# Substitutions in a nanobody directed at a phage head completion protein

The starting design was a 124-residue nanobody (VHH), modelled with its CDR2 and CDR3 loops against the strands of a phage head completion protein from the Rhizobium/Agrobacterium group. All structures and binding effects described here were computed, and none was measured.

Target sequence: MIDAGSLKERVALDKRARVSDGAGNYRSDFVEQFQRRAAFIYAGGSEAVVAERLQGRAILKVRLRKDVLSKTIGTDWQLRDVRRGTVYAIREADVVTDPLCVFLTVISGVAS

Starting design: DVQLVESGGGLVHPGGSLRLSCAASGRTFSTLITGWFRQAPGKDREFVAAIRWSGGSTYYADSVQGRFTISRDNDKNSVYLQMNSLKPEDTAVYYCAASDLYYFVISPEGYDYWGRGTQVTVSS

The two are predicted to dock like this:
């Protein structure tokens, strides 16, 4: 099922955290938790996917290896394509169905 | 290239304080984040705190929040870690690290430049 060659891309997983602004205030900002190799798989066929593509957004399924860190990914995180710099919002995070993989449904052009 | 030199480590009793310094030299204008990691014997290197050079935003690991304060001095190209209320579990080699990424990063892989480390020992 998991083929190292099929995980061609490198992604960063960023979690929202409280970051001090240096003046005693806090802001919500993304903090990179880890990077993983991942496969990008286009999701197709649904009316929502078609609507997002007509608005110039990409909707994708992203597969990565399940481990103690990746199973903590939530839908309030963001996914970043390290090579291209593209940021994706995470719409769904399936960390339970497959024993070996995490599957994320992500959409481009939106930071969570 | 950026070179980082830590100083200020030492032996201190529980409840005491230390201030670590990290002096940066070289192409320091290209780094956006400077932070501190620590490594206790037999453990992995762990994130402690980081500061963004522009704007001075800071981020802390939960284990040090409220006890440690990271700061910077742009004129001296230096970053400081003020460590208060020290506990035996804070004993570790502390490393200064720098990254040209904009996002705060808690994994060591996100940092391109590292110092040699300075020993902090908290003991009775």

Residues are numbered sequentially along each chain, without an antibody numbering scheme. In CDR2, Thr58 made a backbone hydrogen bond with target Ser20, and Tyr59 rested on target Ala17 and Val31. In CDR3, the backbones of Phe104 and Ile106 paired with that of target Glu32. Among the CDR3 side chains, Tyr103 lay against target Phe30 and Arg80, Phe104 against Val19 and Val31, Val105 against Glu32, and Ile106 against Gln33. Each variant was made from, and compared with, the best design so far, called the working design.

1. The Y59S substitution severely compromised predicted affinity for the target. Binder Tyr59 had covered target Ala17 and Val31, and with serine the nanobody could not be placed reliably. A short, polar side chain probably could not replace the ring on this nonpolar patch.

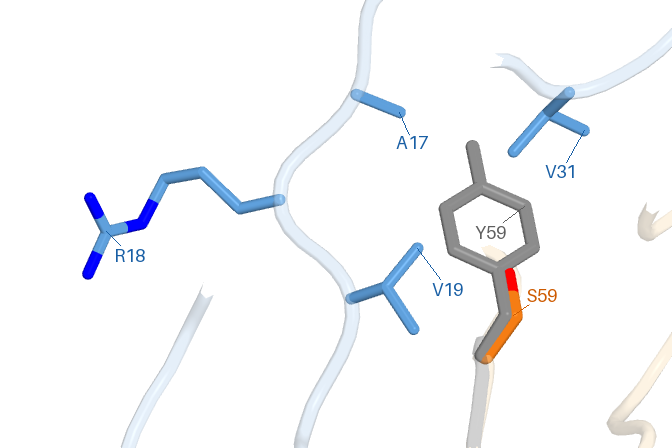
Y59S laid onto the earlier pose, with the old side chain gray, the new one orange, and target Ala17, Arg18, Val19 and Val31 blue. Throughout, dashed lines are the polar contacts of just the one model drawn; the text follows the consensus of the predictions, so the two can differ.

2. Under V105T, predicted binding was far better. Threonine kept valine's packing against target Glu32 and added a hydrogen bond to it, although binder Tyr103 lost contact with target Phe30. The two side chains have similar shapes, so the gain plausibly came from offering a hydroxyl to an acidic neighbour. This variant became the working design.

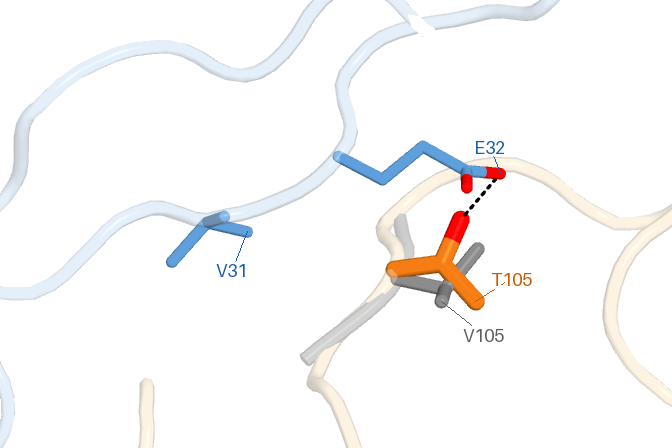
V105T beside target Val31 and Glu32.

3. With T105L, the binder was predicted to rank far below the working design. No dependable pose emerged. Leucine is larger than threonine and lacks the hydroxyl to bond with target Glu32, and either difference may have mattered.

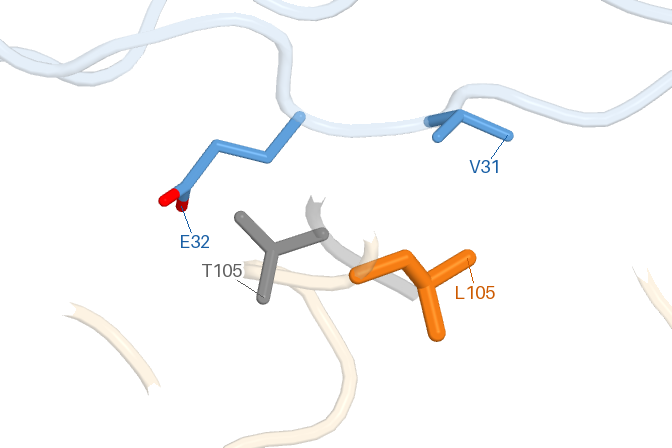
T105L laid onto the earlier pose, beside target Val31 and Glu32.

4. The Y59P substitution sharply reduced modelled affinity. Proline still touched target Val31 but no longer reached Ala17. Binder Thr58 lost its backbone bond to target Ser20, and binder Phe104 left target Val19. New contacts from binder Ser57 to target Val19 and Asp29 did not compensate. Proline's constrained backbone may have disturbed the neighbouring pairing.

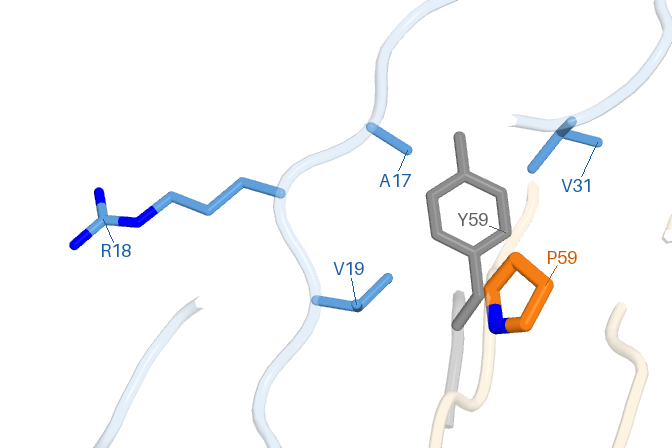
Y59P near target Ala17, Arg18, Val19 and Val31.

5. Under S57F and T105I together, computed binding was far worse. Binder Ser57 had only grazed target Val19, Ser20 and Asp21, whereas Thr105 had bonded to target Glu32. The variant had no reliable placement. Losing the hydroxyl at 105 was a plausible cause, but its effect could not be separated from that of the added ring at 57.

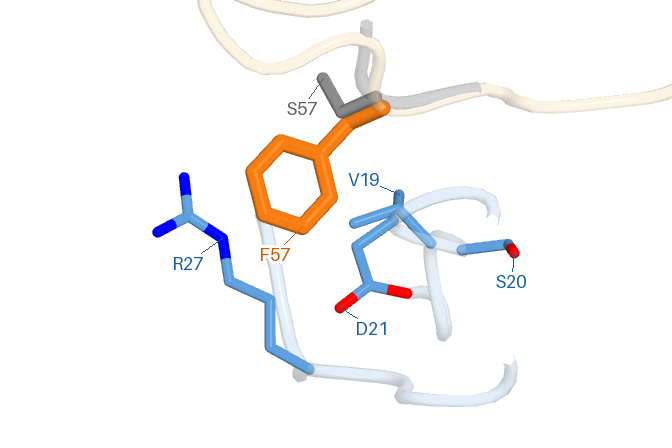
S57F near target Val19, Ser20, Asp21 and Arg27.

6. With I106E, the binder fell far below the working design in predicted binding. Ile106 had paired with the backbone of target Glu32 and leaned on Gln33, but the variant's pose was uncertain. Glutamate removed a branched hydrophobic surface and may also have brought an unwelcome negative charge near Glu32.

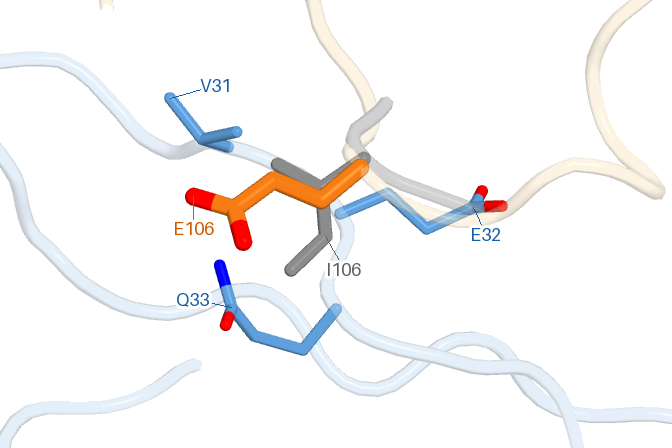
I106E laid onto the earlier pose, beside target Val31, Glu32 and Gln33.

7. The Y59W substitution greatly weakened predicted affinity. Although tryptophan is also aromatic, no convincing complex was obtained. Taken with the serine and proline results, this suggested that the patch at target Ala17 and Val31 suited the particular size and shape of tyrosine.

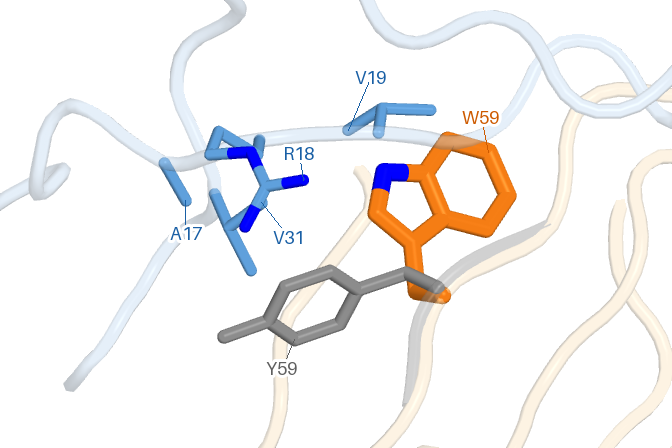
Y59W laid onto the earlier pose, near target Ala17, Arg18, Val19 and Val31.

8. Under T58A, modelled binding was better. The bond to target Ser20 ran through the backbone and survived the change, while binder Tyr59 gained contact with target Val19. Trimming the side chain may have let CDR2 settle closer. Ala58 joined Thr105 in the working design.

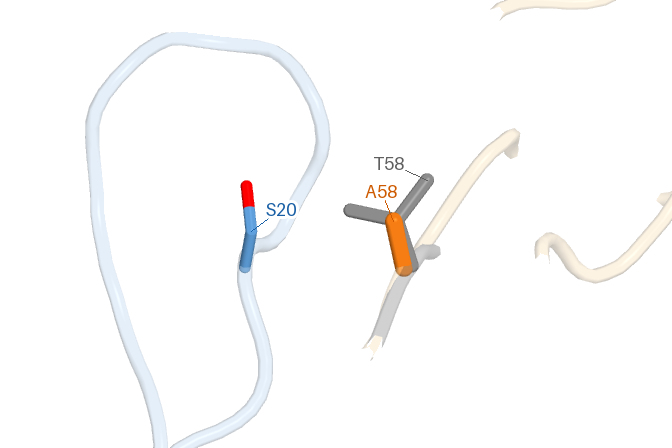
T58A beside target Ser20.

9. With L101I and T105S, the binder was predicted to rank above the working design. Leu101 had made no steady contact, and Ile101 only brushed target Arg80. Ser105 kept both the hydrogen bond and the packing with target Glu32. Elsewhere, binder Arg52 gained a salt bridge to target Asp29, and binder Tyr103 regained target Phe30 and bonded to Gln78. The smaller serine may have allowed this adjustment, but neither substitution was tested alone. Both were carried forward.

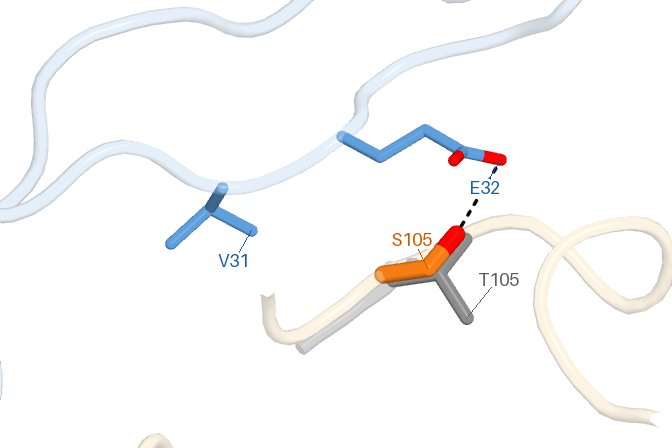
T105S beside target Val31 and Glu32.

10. The A58T and S105T substitutions together severely compromised computed affinity. Both positions kept their bonds, to target Ser20 and Glu32 respectively. However, binder Tyr103 exchanged its contact with target Phe30 and bond to Gln78 for contact with Glu32 and a bond to Arg80, and binder Gln65 lost a hydrogen bond to target Tyr26. The two branched side chains seemed to act through other residues, in unknown shares.

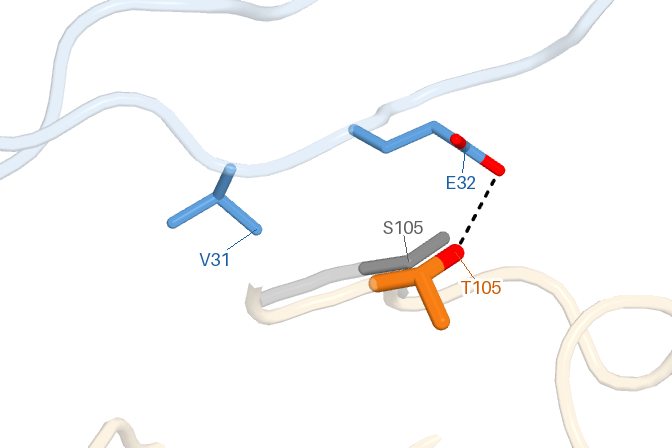
S105T beside target Val31 and Glu32.

11. Under S105Y, predicted binding was far worse. Serine had bonded to target Glu32, whereas tyrosine left the nanobody without a trustworthy pose. A hydroxyl alone was apparently insufficient, perhaps because tyrosine carries it at the far end of a bulky ring.

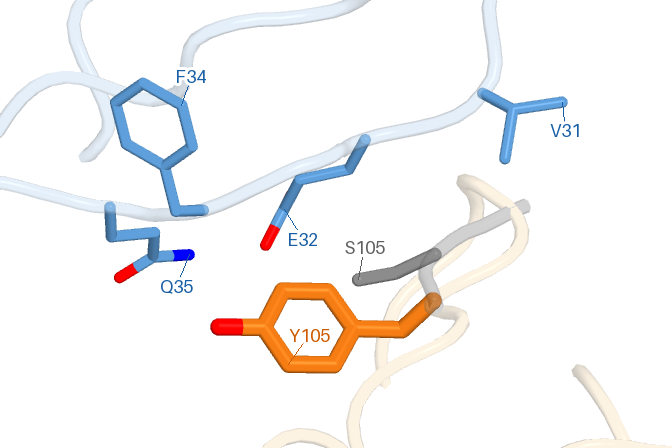
S105Y near target Val31, Glu32, Phe34 and Gln35.

12. With S105F, the binder was expected to rank far below the working design. Again the complex could not be modelled with confidence. Phenylalanine offers target Glu32 no side-chain hydrogen bond, and the poor results with leucine, tyrosine and phenylalanine together suggested little room at this position.

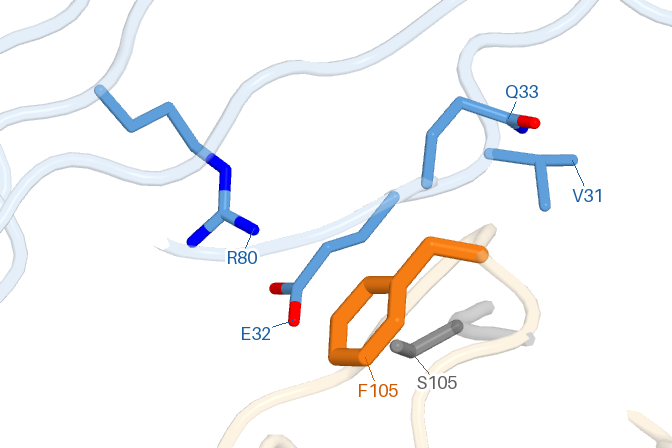
S105F laid onto the earlier pose, near target Val31, Glu32, Gln33 and Arg80.

13. The E109W substitution lowered predicted affinity. In CDR3, Glu109 had lain against target Gln35 and made a backbone hydrogen bond with it. Tryptophan kept the packing but lost the bond, so its larger surface apparently did not repay the loss of a polar contact.

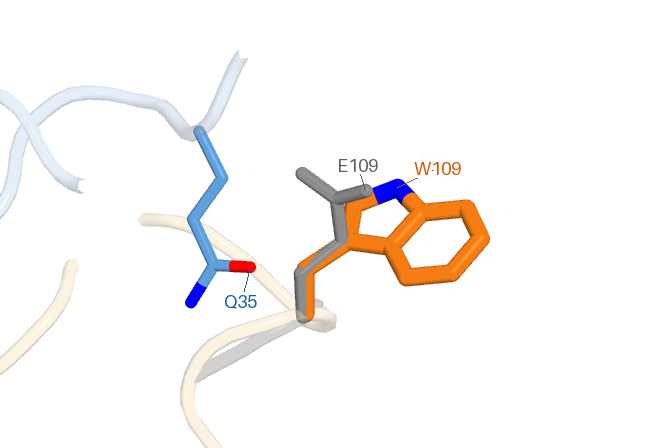
E109W beside target Gln35.

14. Under Y102M and S105T, modelled binding was worse. Binder Tyr102 had hydrogen-bonded to target Asp29, whereas methionine found no lasting partner. Thr105 still bonded to target Glu32, but binder Tyr103 shifted from target Phe30 and Gln78 onto Glu32. The similar shift in variant 10 hinted that threonine was responsible for it, although either substitution could have contributed to the poorer outcome.

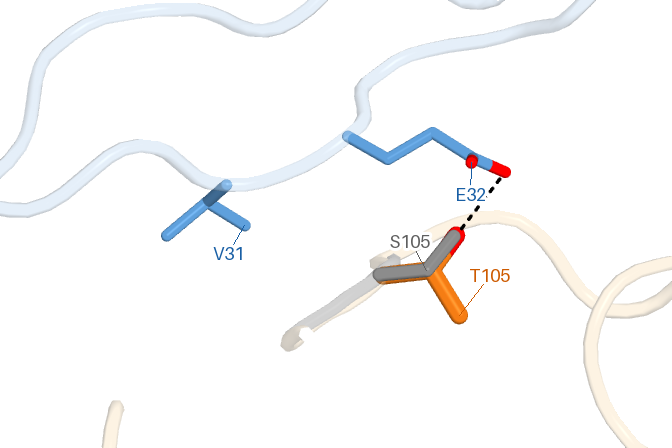
S105T with target Val31 and Glu32.

15. With R52S and Y103P, the binder dropped far below the working design in predicted binding. Arg52 had formed the salt bridge to target Asp29, and Tyr103 had spanned target Phe30, Gln78 and Arg80. No reliable pose remained. Besides the loss of both side chains, proline may have distorted CDR3 just before its backbone pairing with the target.

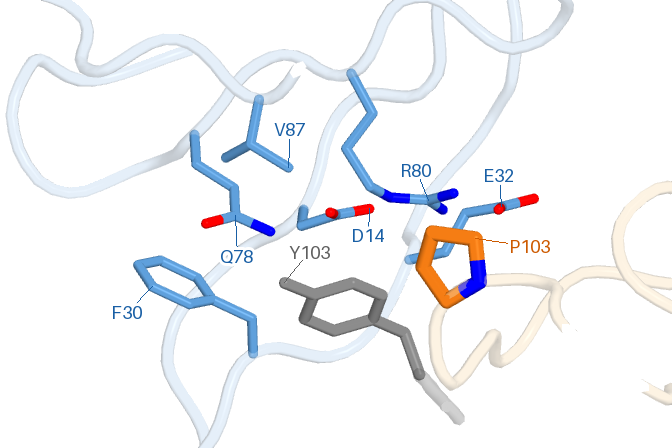
Y103P laid onto the earlier pose, near target Phe30, Gln78, Arg80 and their neighbours.

16. The R52S and Y103I substitutions reduced computed affinity. Ser52 made no steady contact in place of the salt bridge. Ile103 touched target Asp14 and Phe30 but gave up Gln78 and Arg80, while binder Ser57 gained a hydrogen bond to target Arg27. Since variant 15 also carried R52S, the milder loss here indicated that isoleucine was better tolerated than proline at 103. The cost of R52S alone remained unknown.

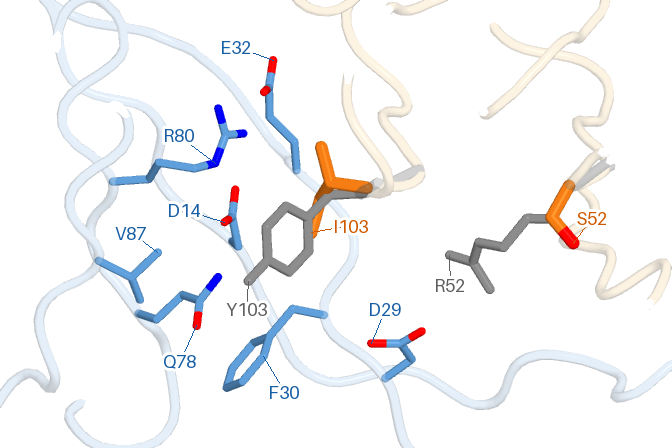
Y103I and R52S near target Asp14, Asp29, Phe30, Gln78, Arg80 and their neighbours.

17. Under S57K, predicted binding was worse. Serine had only skimmed target Val19, Ser20 and Asp21, whereas lysine packed against Val19. No contact was lost elsewhere, so the contacts did not explain the decline.

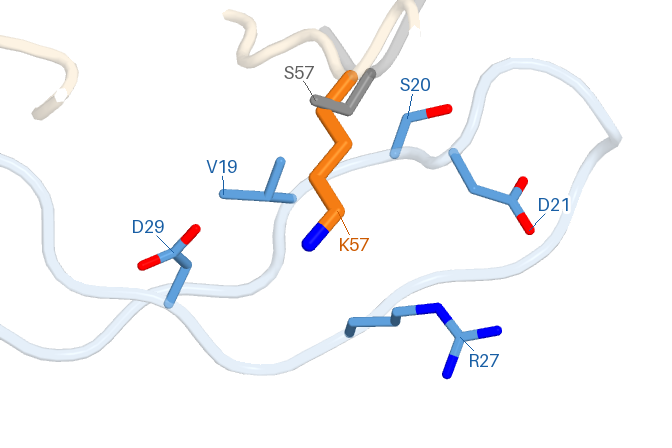
S57K near target Val19, Ser20, Asp21, Arg27 and Asp29.

18. With I106Q, the binder was predicted to rank far below the working design. Glutamine kept the backbone pairing with target Glu32 but replaced packing against Gln33 with a hydrogen bond, and binder Tyr103 lost its packing against target Gln78. Like I106E, this suggested that a hydrophobic side chain served better here than a polar one, even beside a polar target residue.

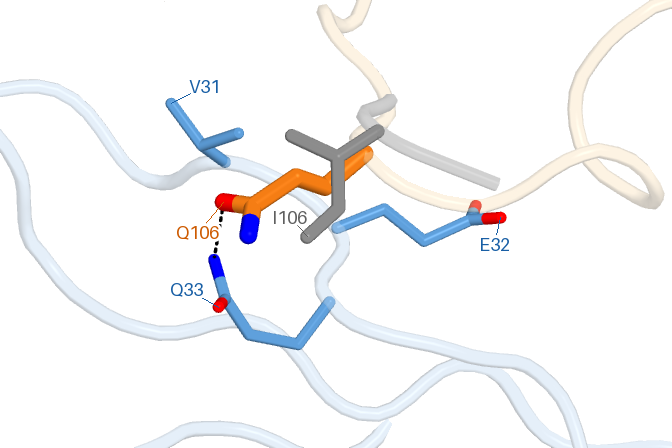
I106Q beside target Val31, Glu32 and Gln33.

The best design overall was variant 9, which differed from the start by T58A, L101I and V105S. Its interface was modelled with confidence, and its predicted binding was far better than that of the starting design.

Final design: DVQLVESGGGLVHPGGSLRLSCAASGRTFSTLITGWFRQAPGKDREFVAAIRWSGGSAYYADSVQGRFTISRDNDKNSVYLQMNSLKPEDTAVYYCAASDIYYFSISPEGYDYWGRGTQVTVSS

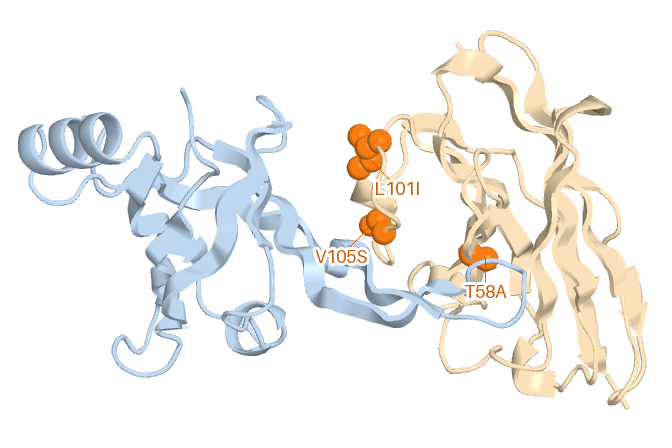
The final complex, with the target pale blue, the binder pale orange, and side chains that differ from the start as orange spheres.

For this target, the predictions favor a binder that preserves backbone pairing, from position 58 to target Ser20 and from positions 104 and 106 to target Glu32. They favor a small hydroxyl side chain at 105 to bond with Glu32, alanine over threonine at 58, tyrosine at 59 on target Ala17 and Val31, and isoleucine at 106 against target Gln33.

The best model also placed Tyr103 across target Phe30, Gln78 and Arg80, with Arg52 and Tyr102 engaging target Asp29, although these three binder residues were changed only in double substitutions. Glu109 met target Gln35. Phe104 on target Val19 and Val31, and framework Gln65 at target Tyr26, completed the interface but were never varied. The predictions argue against large or purely nonpolar side chains at 105, polar replacements at 106, proline at 59 or 103, serine or tryptophan at 59, lysine at 57 and tryptophan at 109.